The target was sheep interleukin-4, a helical cytokine of the immune system.

Target sequence: HKCDITLEEIIKTLNILTSRKNSCMELPVADVFAAPKNATEKETFCRAGIELRRIYRSHMCLNKFLGGLDRNLSSLASKTCSVNEAKTSTSTLRDLLERLKTIMREKYSKC

The starting design was an 87-residue minibinder: SVEFTEEELEQLEEFVEYAARRLGLSPRQTRRFRRAVRRMQMEDADEEADEEAAAAADQGASFEEFGLSEEEANRLYRRFRRERARR

Structure prediction before any mutation:
Amino acid sequence: HKCDITLEEIIKTLNILTSRKNSCMELPVADVFAAPKNATEKETFCRAGIELRRIYRSHMCLNKFLGGLDRNLSSLASKTCSVNEAKTSTSTLRDLLERLKTIMREKYSKC
Amino acid sequence: SVEFTEEELEQLEEFVEYAARRLGLSPRQTRRFRRAVRRMQMEDADEEADEEAAAAADQGASFEEFGLSEEEANRLYRRFRRERARR
């Protein structure tokens, strides 16, 4: 009962997204895990959502799955988060999704 | 499982119609363009058994068929999104 069906759905969506050879996966995104160092997990998920929305609102990129991921991730995220204007390292959408997958699998394993 | 919302599906069809008008697509070309859009949005490459597609000859639709690079197709999509947002 502590294992949220939302978490299971997120992991499924991430597996689908990361298994595809889609050019969108190489698009640059902010590395939401690099900064700020003291961000809570909920804030990090909120920033990840901002990057996801930026991508699927400007590219035709598996938007069924990116939109669904965004909606499910939002249930785990803070309602708002500051957008960092400081120098933030850059990664790819694929790297962001792989990092999320690792985190979600760890959370799921503690059920 | 993840599915498009009803609003998202409506938006996809609106984009297809927008692009068809702007590019002067015939009904057959519009069907193929719709398939290219769906592939990019869903990438559920399973051939949908004999539904609206109906024709094995339509497999593998891509934006290049319409003289568009992927970047040009995305630029068209962004333009559509901006115009839609003004409503």

The site ran from target Y56 to R71, spanning the H59 to L62 loop and the helices on either side, with E9, T13, R20, N22 and S23 nearby. The binder's N-terminal loop lay against target E9, T13, K64 and F65, its second helix met M60 through K64, and its fourth helix covered R57 through M60. Nothing described here was made or assayed; all structures and outcomes are computed predictions.

## Mutant 1: positions 5, 77 and 81

T to N at position 5, Y to N at position 77 and R to Q at position 81 were together predicted to destabilize the complex severely. Binder Y77 had rested on target S58, H59 and M60, and binder R81 on target R57, while T5 only grazed the target. The mutant could not be placed reliably. Losing the aromatic ring was a plausible cause, though not an isolated one. The starting design remained the current lead.

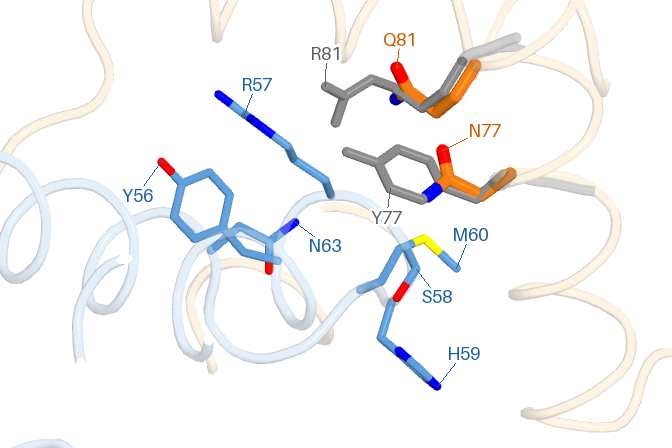
Binder Y to N at position 77 and R to Q at position 81, with old side chains in gray, new ones in orange, and target Y56 through M60 and N63 in blue. Here and below, any dashes link polar atoms that lie close in one sampled model; the text follows the consensus of the predictions, so the two can differ.

## Mutant 2: positions 41 and 77

Q to M at position 41 with Y to W at position 77 was predicted to stabilize the complex, and this mutant became the current lead. Binder M41 gave up glutamine's side-chain hydrogen bonds to target N63 but kept its packing on M60 and N63 and its backbone bonds to N63 and K64. Binder W77 covered the same patch as tyrosine and added a hydrogen bond to the target Y56 backbone. Neither mutation could be credited alone.

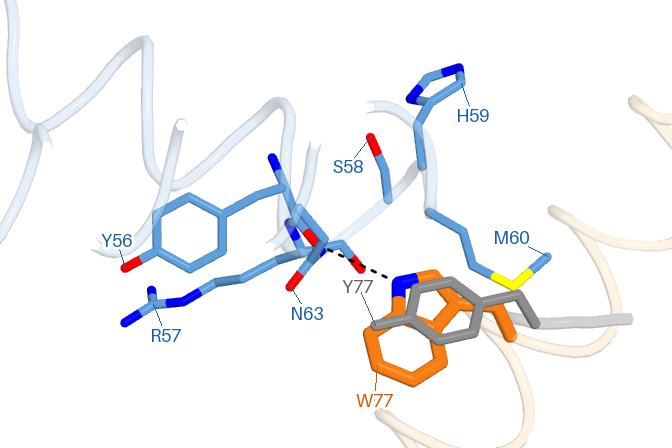
Y to W at position 77, beside target Y56 through M60.

## Mutant 3: position 74

N to L at position 74 was predicted to be very harmful. From the fourth helix, binder N74 had touched target H59 and hydrogen-bonded to the M60 backbone. Leucine is similar in size but its side chain cannot make that bond, which may explain why no dependable binding arrangement emerged.

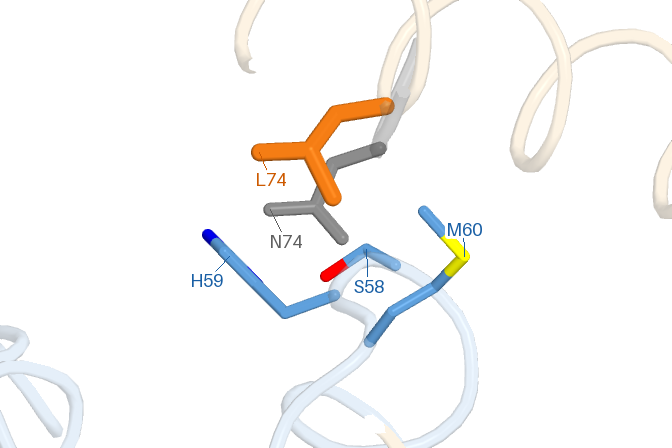
N to L at position 74, with target S58, H59 and M60.

## Mutant 4: positions 41, 42 and 77

The combination of M to E at position 41, M to A at position 42 and W to Y at position 77 was predicted to be helpful. Binder E41 restored side-chain hydrogen bonding to target N63, the smaller A42 still reached target K64, and Y77 held the bond to the target Y56 backbone. Their separate contributions were unclear, and all three passed into the current lead.

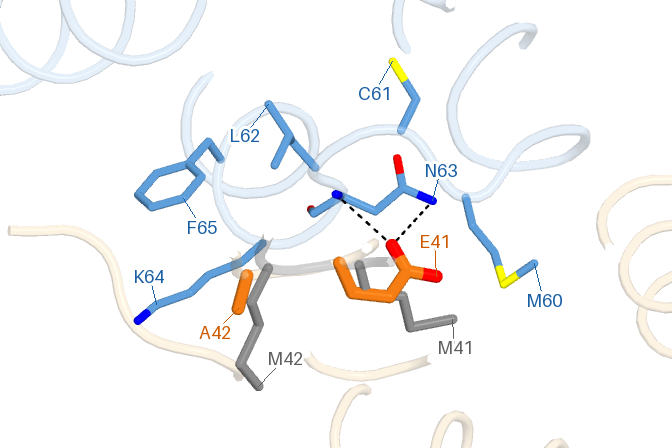
M to E at position 41 and M to A at position 42, along target M60 through F65.

## Mutant 5: position 8

E to W at position 8 was predicted to destabilize the complex greatly. Binder E8, in the first helix, had formed a salt bridge with target R71. A bulky neutral ring cannot supply that charge pairing, a likely reason the binder's placement became uncertain.

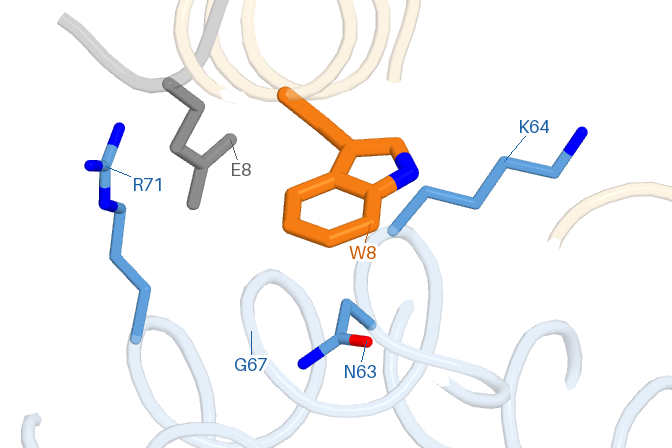
E to W at position 8, near target N63, K64, G67 and R71.

## Mutant 6: position 2

Changing V to H at position 2 was predicted to be harmful. Binder V2 had nestled against target E9, K64, F65 and G68. Histidine kept the F65 contact but turned toward T13 and I16, hydrogen-bonding to T13 and, through its backbone, to K64. The N-terminal backbone bonds to target E9 disappeared, suggesting that the larger, polar ring displaced the loop.

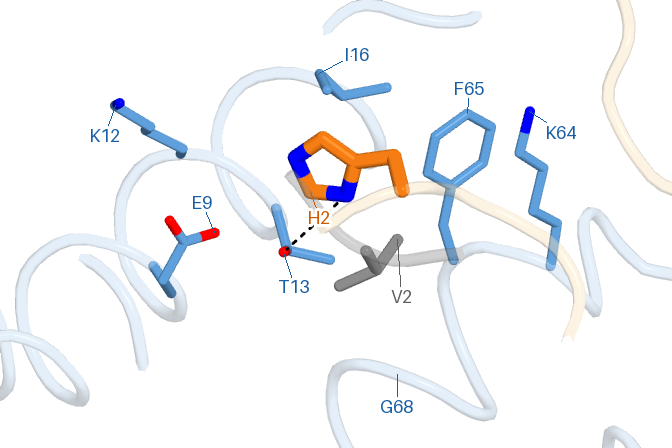
V to H at position 2, among target E9, T13, I16, K64, F65 and G68.

## Mutant 7: positions 5, 41 and 43

T to Y at position 5, E to L at position 41 and E to Q at position 43 were jointly predicted to be very harmful. No trustworthy pose was obtained. The mutations removed the charge behind binder E43's salt bridge to target R20 and the group through which binder E41's side chain bonded to target N63, while adding bulk near R71. The damage could not be assigned to any one of them.

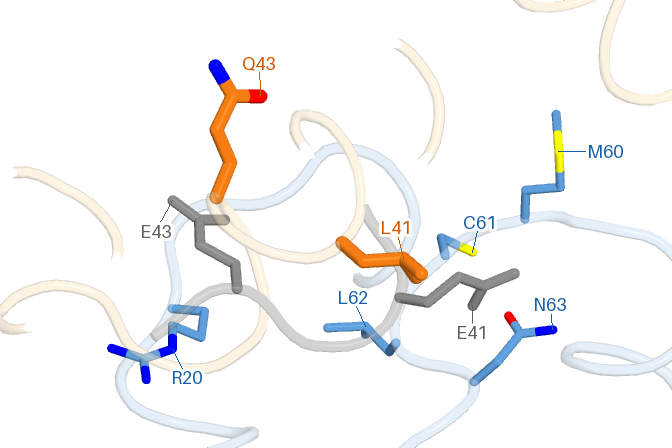
E to L at position 41 and E to Q at position 43, with target R20 and M60 through N63.

## Mutant 8: position 42

A to W at position 42 was predicted to destabilize the complex. Tryptophan leaned on target K64 as alanine had, and new packing appeared elsewhere, but binder E3 lost its salt bridge to K64 and binder Y77 its bond to target Y56. The large ring may have disturbed the lysine's surroundings.

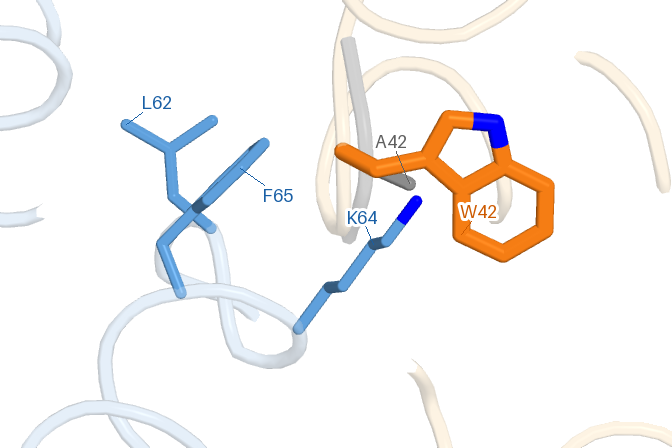
A to W at position 42, next to target L62, K64 and F65.

## Mutant 9: positions 41 and 77

Pairing E to M at position 41 with Y to R at position 77 was predicted to be highly destabilizing, and left no reliable pose. Methionine had been accommodated in mutant 2, so suspicion fell on arginine, which replaced the ring lying over target S58, H59 and M60 with a flexible, charged chain.

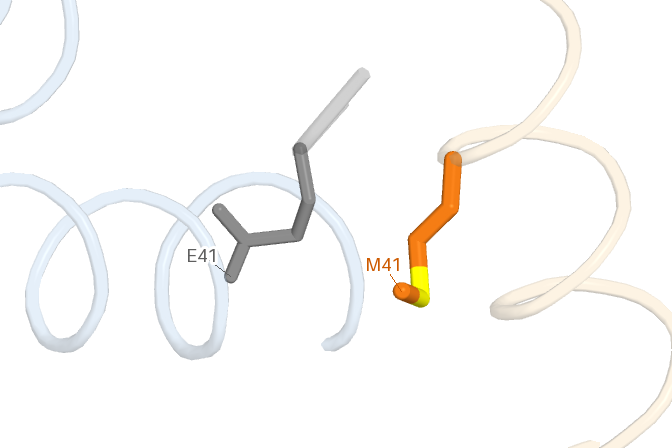
E to M at position 41, with the previous binder overlaid on the new pose.

## Mutant 10: positions 2, 37 and 77

V to E at position 2, V to K at position 37 and Y to W at position 77 were predicted to do great harm as a set. Binder V2 had contacted target F65 and its neighbors, and binder V37 target M60. Charges are costly in such nonpolar contacts, and glutamate might also repel target E9, but without a credible pose these explanations stayed tentative.

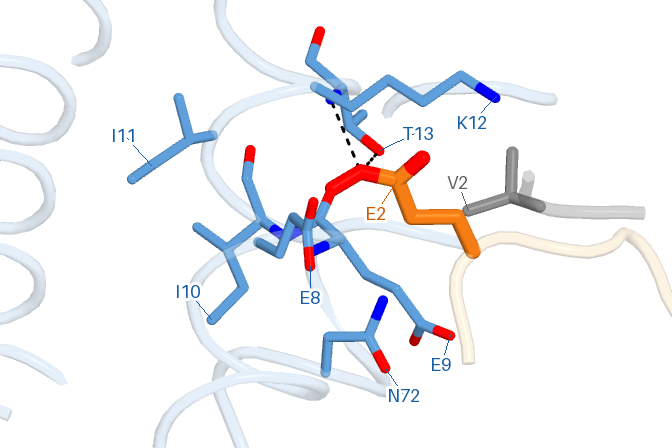
V to E at position 2, with target E8 through T13 and N72.

## Mutant 11: position 41

E to V at position 41 was predicted to stabilize the complex and was carried into the current lead. Valine preserved the packing on target M60 and N63 and the backbone bonds to N63 and K64. The side-chain bonds to N63 went, as did binder Y77's bond to target Y56. Those bonds to N63 may not have repaid the cost of partly burying a charge beside M60.

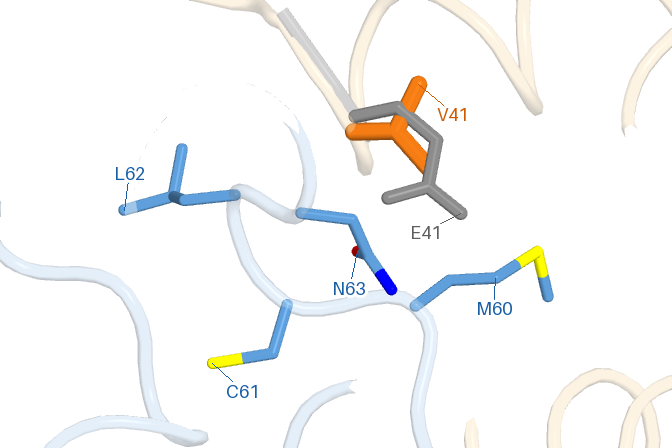
E to V at position 41, against target M60 through N63.

## Mutant 12: position 3

E to G at position 3 was predicted to be harmless but brought no gain, so the current lead kept E3. Glycine lost the salt bridge to target K64 while retaining the backbone bond to R71. Binder S1 and F4 gained contacts as V2 lost some, so a rearranged loop may have compensated.

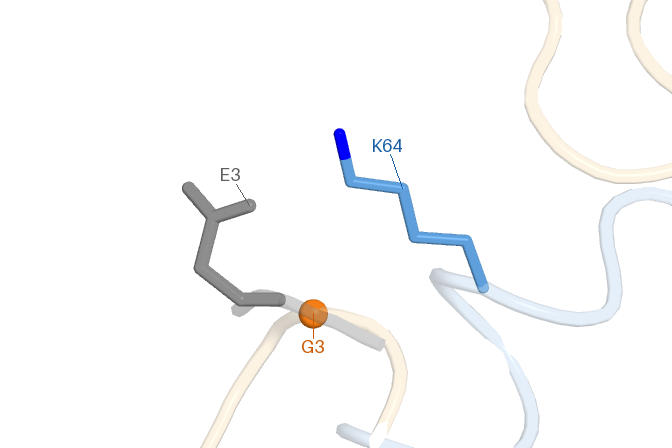
E to G at position 3, beside target K64.

## Mutant 13: position 41

V to M at position 41 was predicted to be slightly helpful, making this mutant the current lead. Methionine had the same partners as valine, target M60, N63 and K64, while binder V2 lost its backbone bond to target E9. The contacts did not explain the small gain, though a longer, flexible side chain might fit more closely.

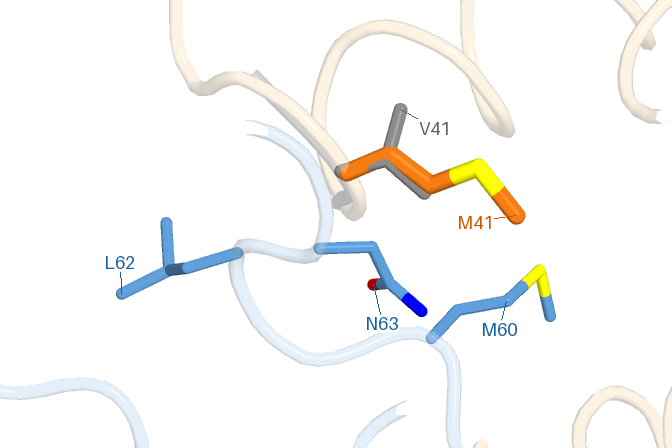
V to M at position 41, with target M60, L62 and N63.

## Mutant 14: position 77

On its own, Y to W at position 77 was predicted to destabilize the complex strongly. Tryptophan bonded to the target Y56 backbone but no longer covered S58. Farther away, binder V2, E3 and A42 lost contacts with target G68, R71 and K64, respectively, although others formed. The bigger ring may have shifted the whole binder. Its presence in mutant 2 had therefore been no proof that it helped.

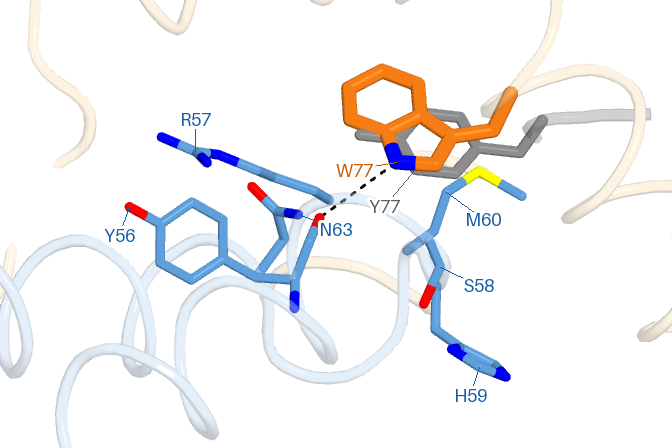
Y to W at position 77, near target Y56 through M60 and N63.

## Mutant 15: position 5

For T to Q at position 5, the prediction was mildly harmful. Glutamine settled against target R71, which threonine had only brushed. However, binder V2 left target T13, binder A42 moved from target K64 to L62 and F65, and binder E43 lost its salt bridge to target R20, perhaps outweighing the local gain.

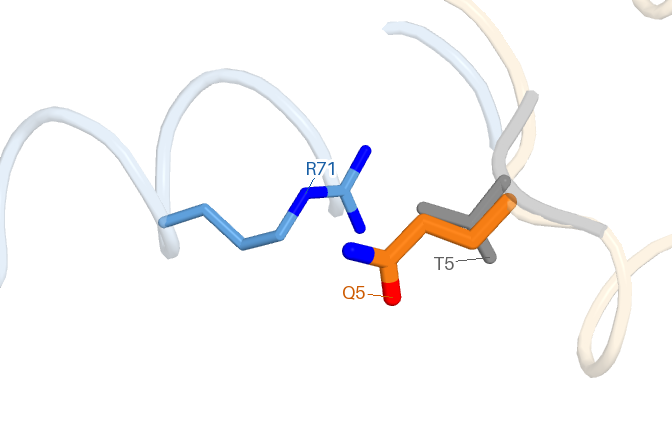
T to Q at position 5, beside target R71.

## Mutant 16: position 77

Y to T at position 77 was predicted to be severely harmful, with no convincing placement of the binder. Threonine retains a hydroxyl but is probably too short to span target S58, H59 and M60, which pointed to the ring as tyrosine's important feature.

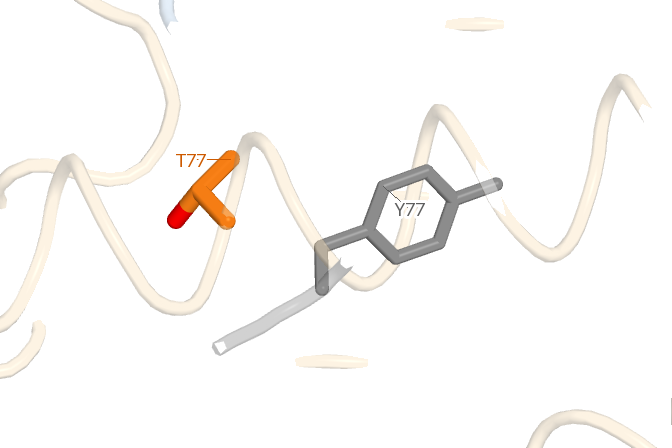
Y to T at position 77, with the earlier binder superimposed on the new pose.

## Mutant 17: positions 2 and 81

V to K at position 2 plus R to D at position 81 was predicted to destabilize the complex substantially. Lysine kept target F65 and made a backbone bond to K64, but lost valine's packing on T13, K64 and G68. Aspartate scarcely reached target R57, against which arginine had lain. Lost packing at either position could have contributed.

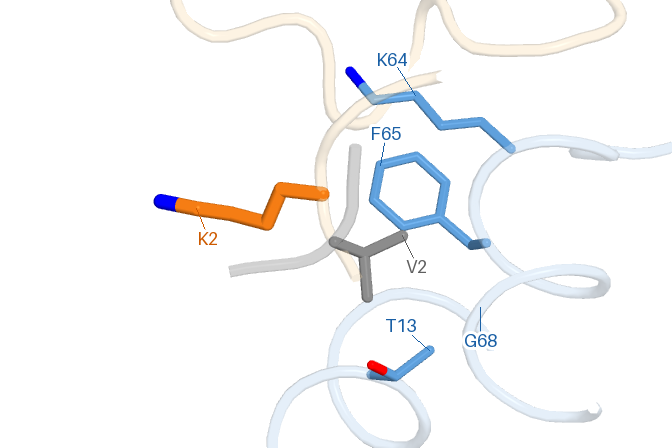
V to K at position 2, among target T13, K64, F65 and G68.

## Mutant 18: position 81

R to E at position 81 was predicted to be harmful. Binder R81 had sat close to target R57, so reversing its charge could in principle have turned repulsion into attraction. Instead, glutamate made only marginal contact and no salt bridge. Elsewhere, binder E3 lost its backbone bond to target R71, and D44 replaced E43 as the binder's partner for target R20.

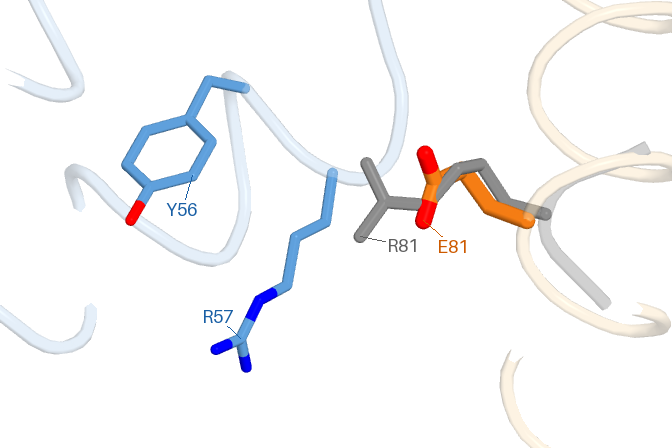
R to E at position 81, with target Y56 and R57.

## Mutant 19: position 81

R to D at position 81, made alone, was predicted to destabilize the complex. The short side chain hardly met target R57, and binder E43's salt bridge to target R20 disappeared again. Both acidic replacements suggested that arginine's long-reaching packing was worth more than relief from the like charge.

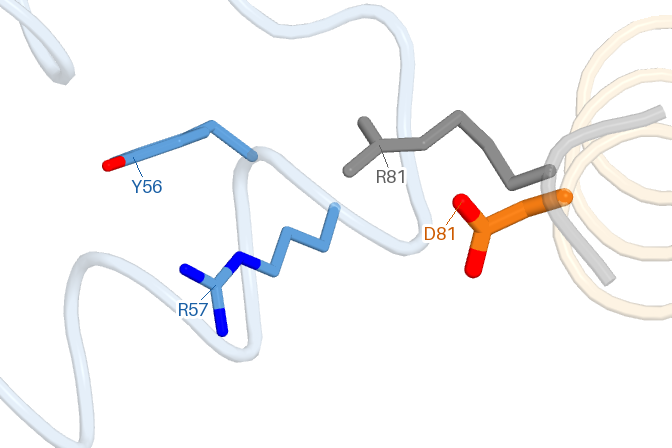
R to D at position 81, near target Y56 and R57.

## The final design

The best design was mutant 13, predicted to form a far more stable complex than the starting design. Its net mutations were Q to M at position 41 and M to A at position 42.

Final sequence: SVEFTEEELEQLEEFVEYAARRLGLSPRQTRRFRRAVRRMMAEDADEEADEEAAAAADQGASFEEFGLSEEEANRLYRRFRRERARR

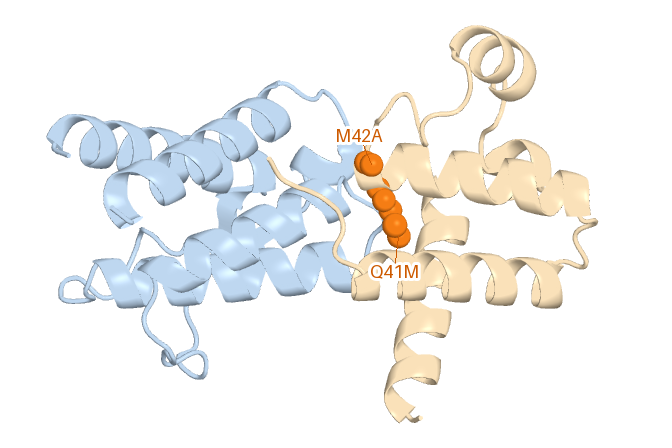
The whole final complex, with the target pale blue, the binder pale orange and the changed side chains, M41 and A42, as orange spheres.

## What this target wants from a binder

The predictions favored a largely nonpolar enclosure for target M60, built from binder F15, V37, M40, M41, F63 and Y77, alongside backbone hydrogen bonds from binder positions 40 and 41 to target L62, N63 and K64. At position 41, methionine was slightly preferred to valine, and valine to glutamate; leucine appeared only in an unfavorable combination. At position 42, alanine did better than tryptophan.

On the binder's fourth helix, the predictions favored tyrosine at 77 over target S58 through M60, asparagine at 74 to bond with the M60 backbone, and a long arginine at 81 against target R57. Near the N-terminus, they favored a compact, nonpolar valine at 2 and an acidic residue at 8 facing target R71, while the side chain at 3 was dispensable.

The changes to avoid, by these predictions, were shrinking or enlarging binder Y77, putting hydrophobic residues in place of N74 or E8, placing larger polar or charged side chains at position 2, and making position 81 acidic merely because a positive charge lay nearby.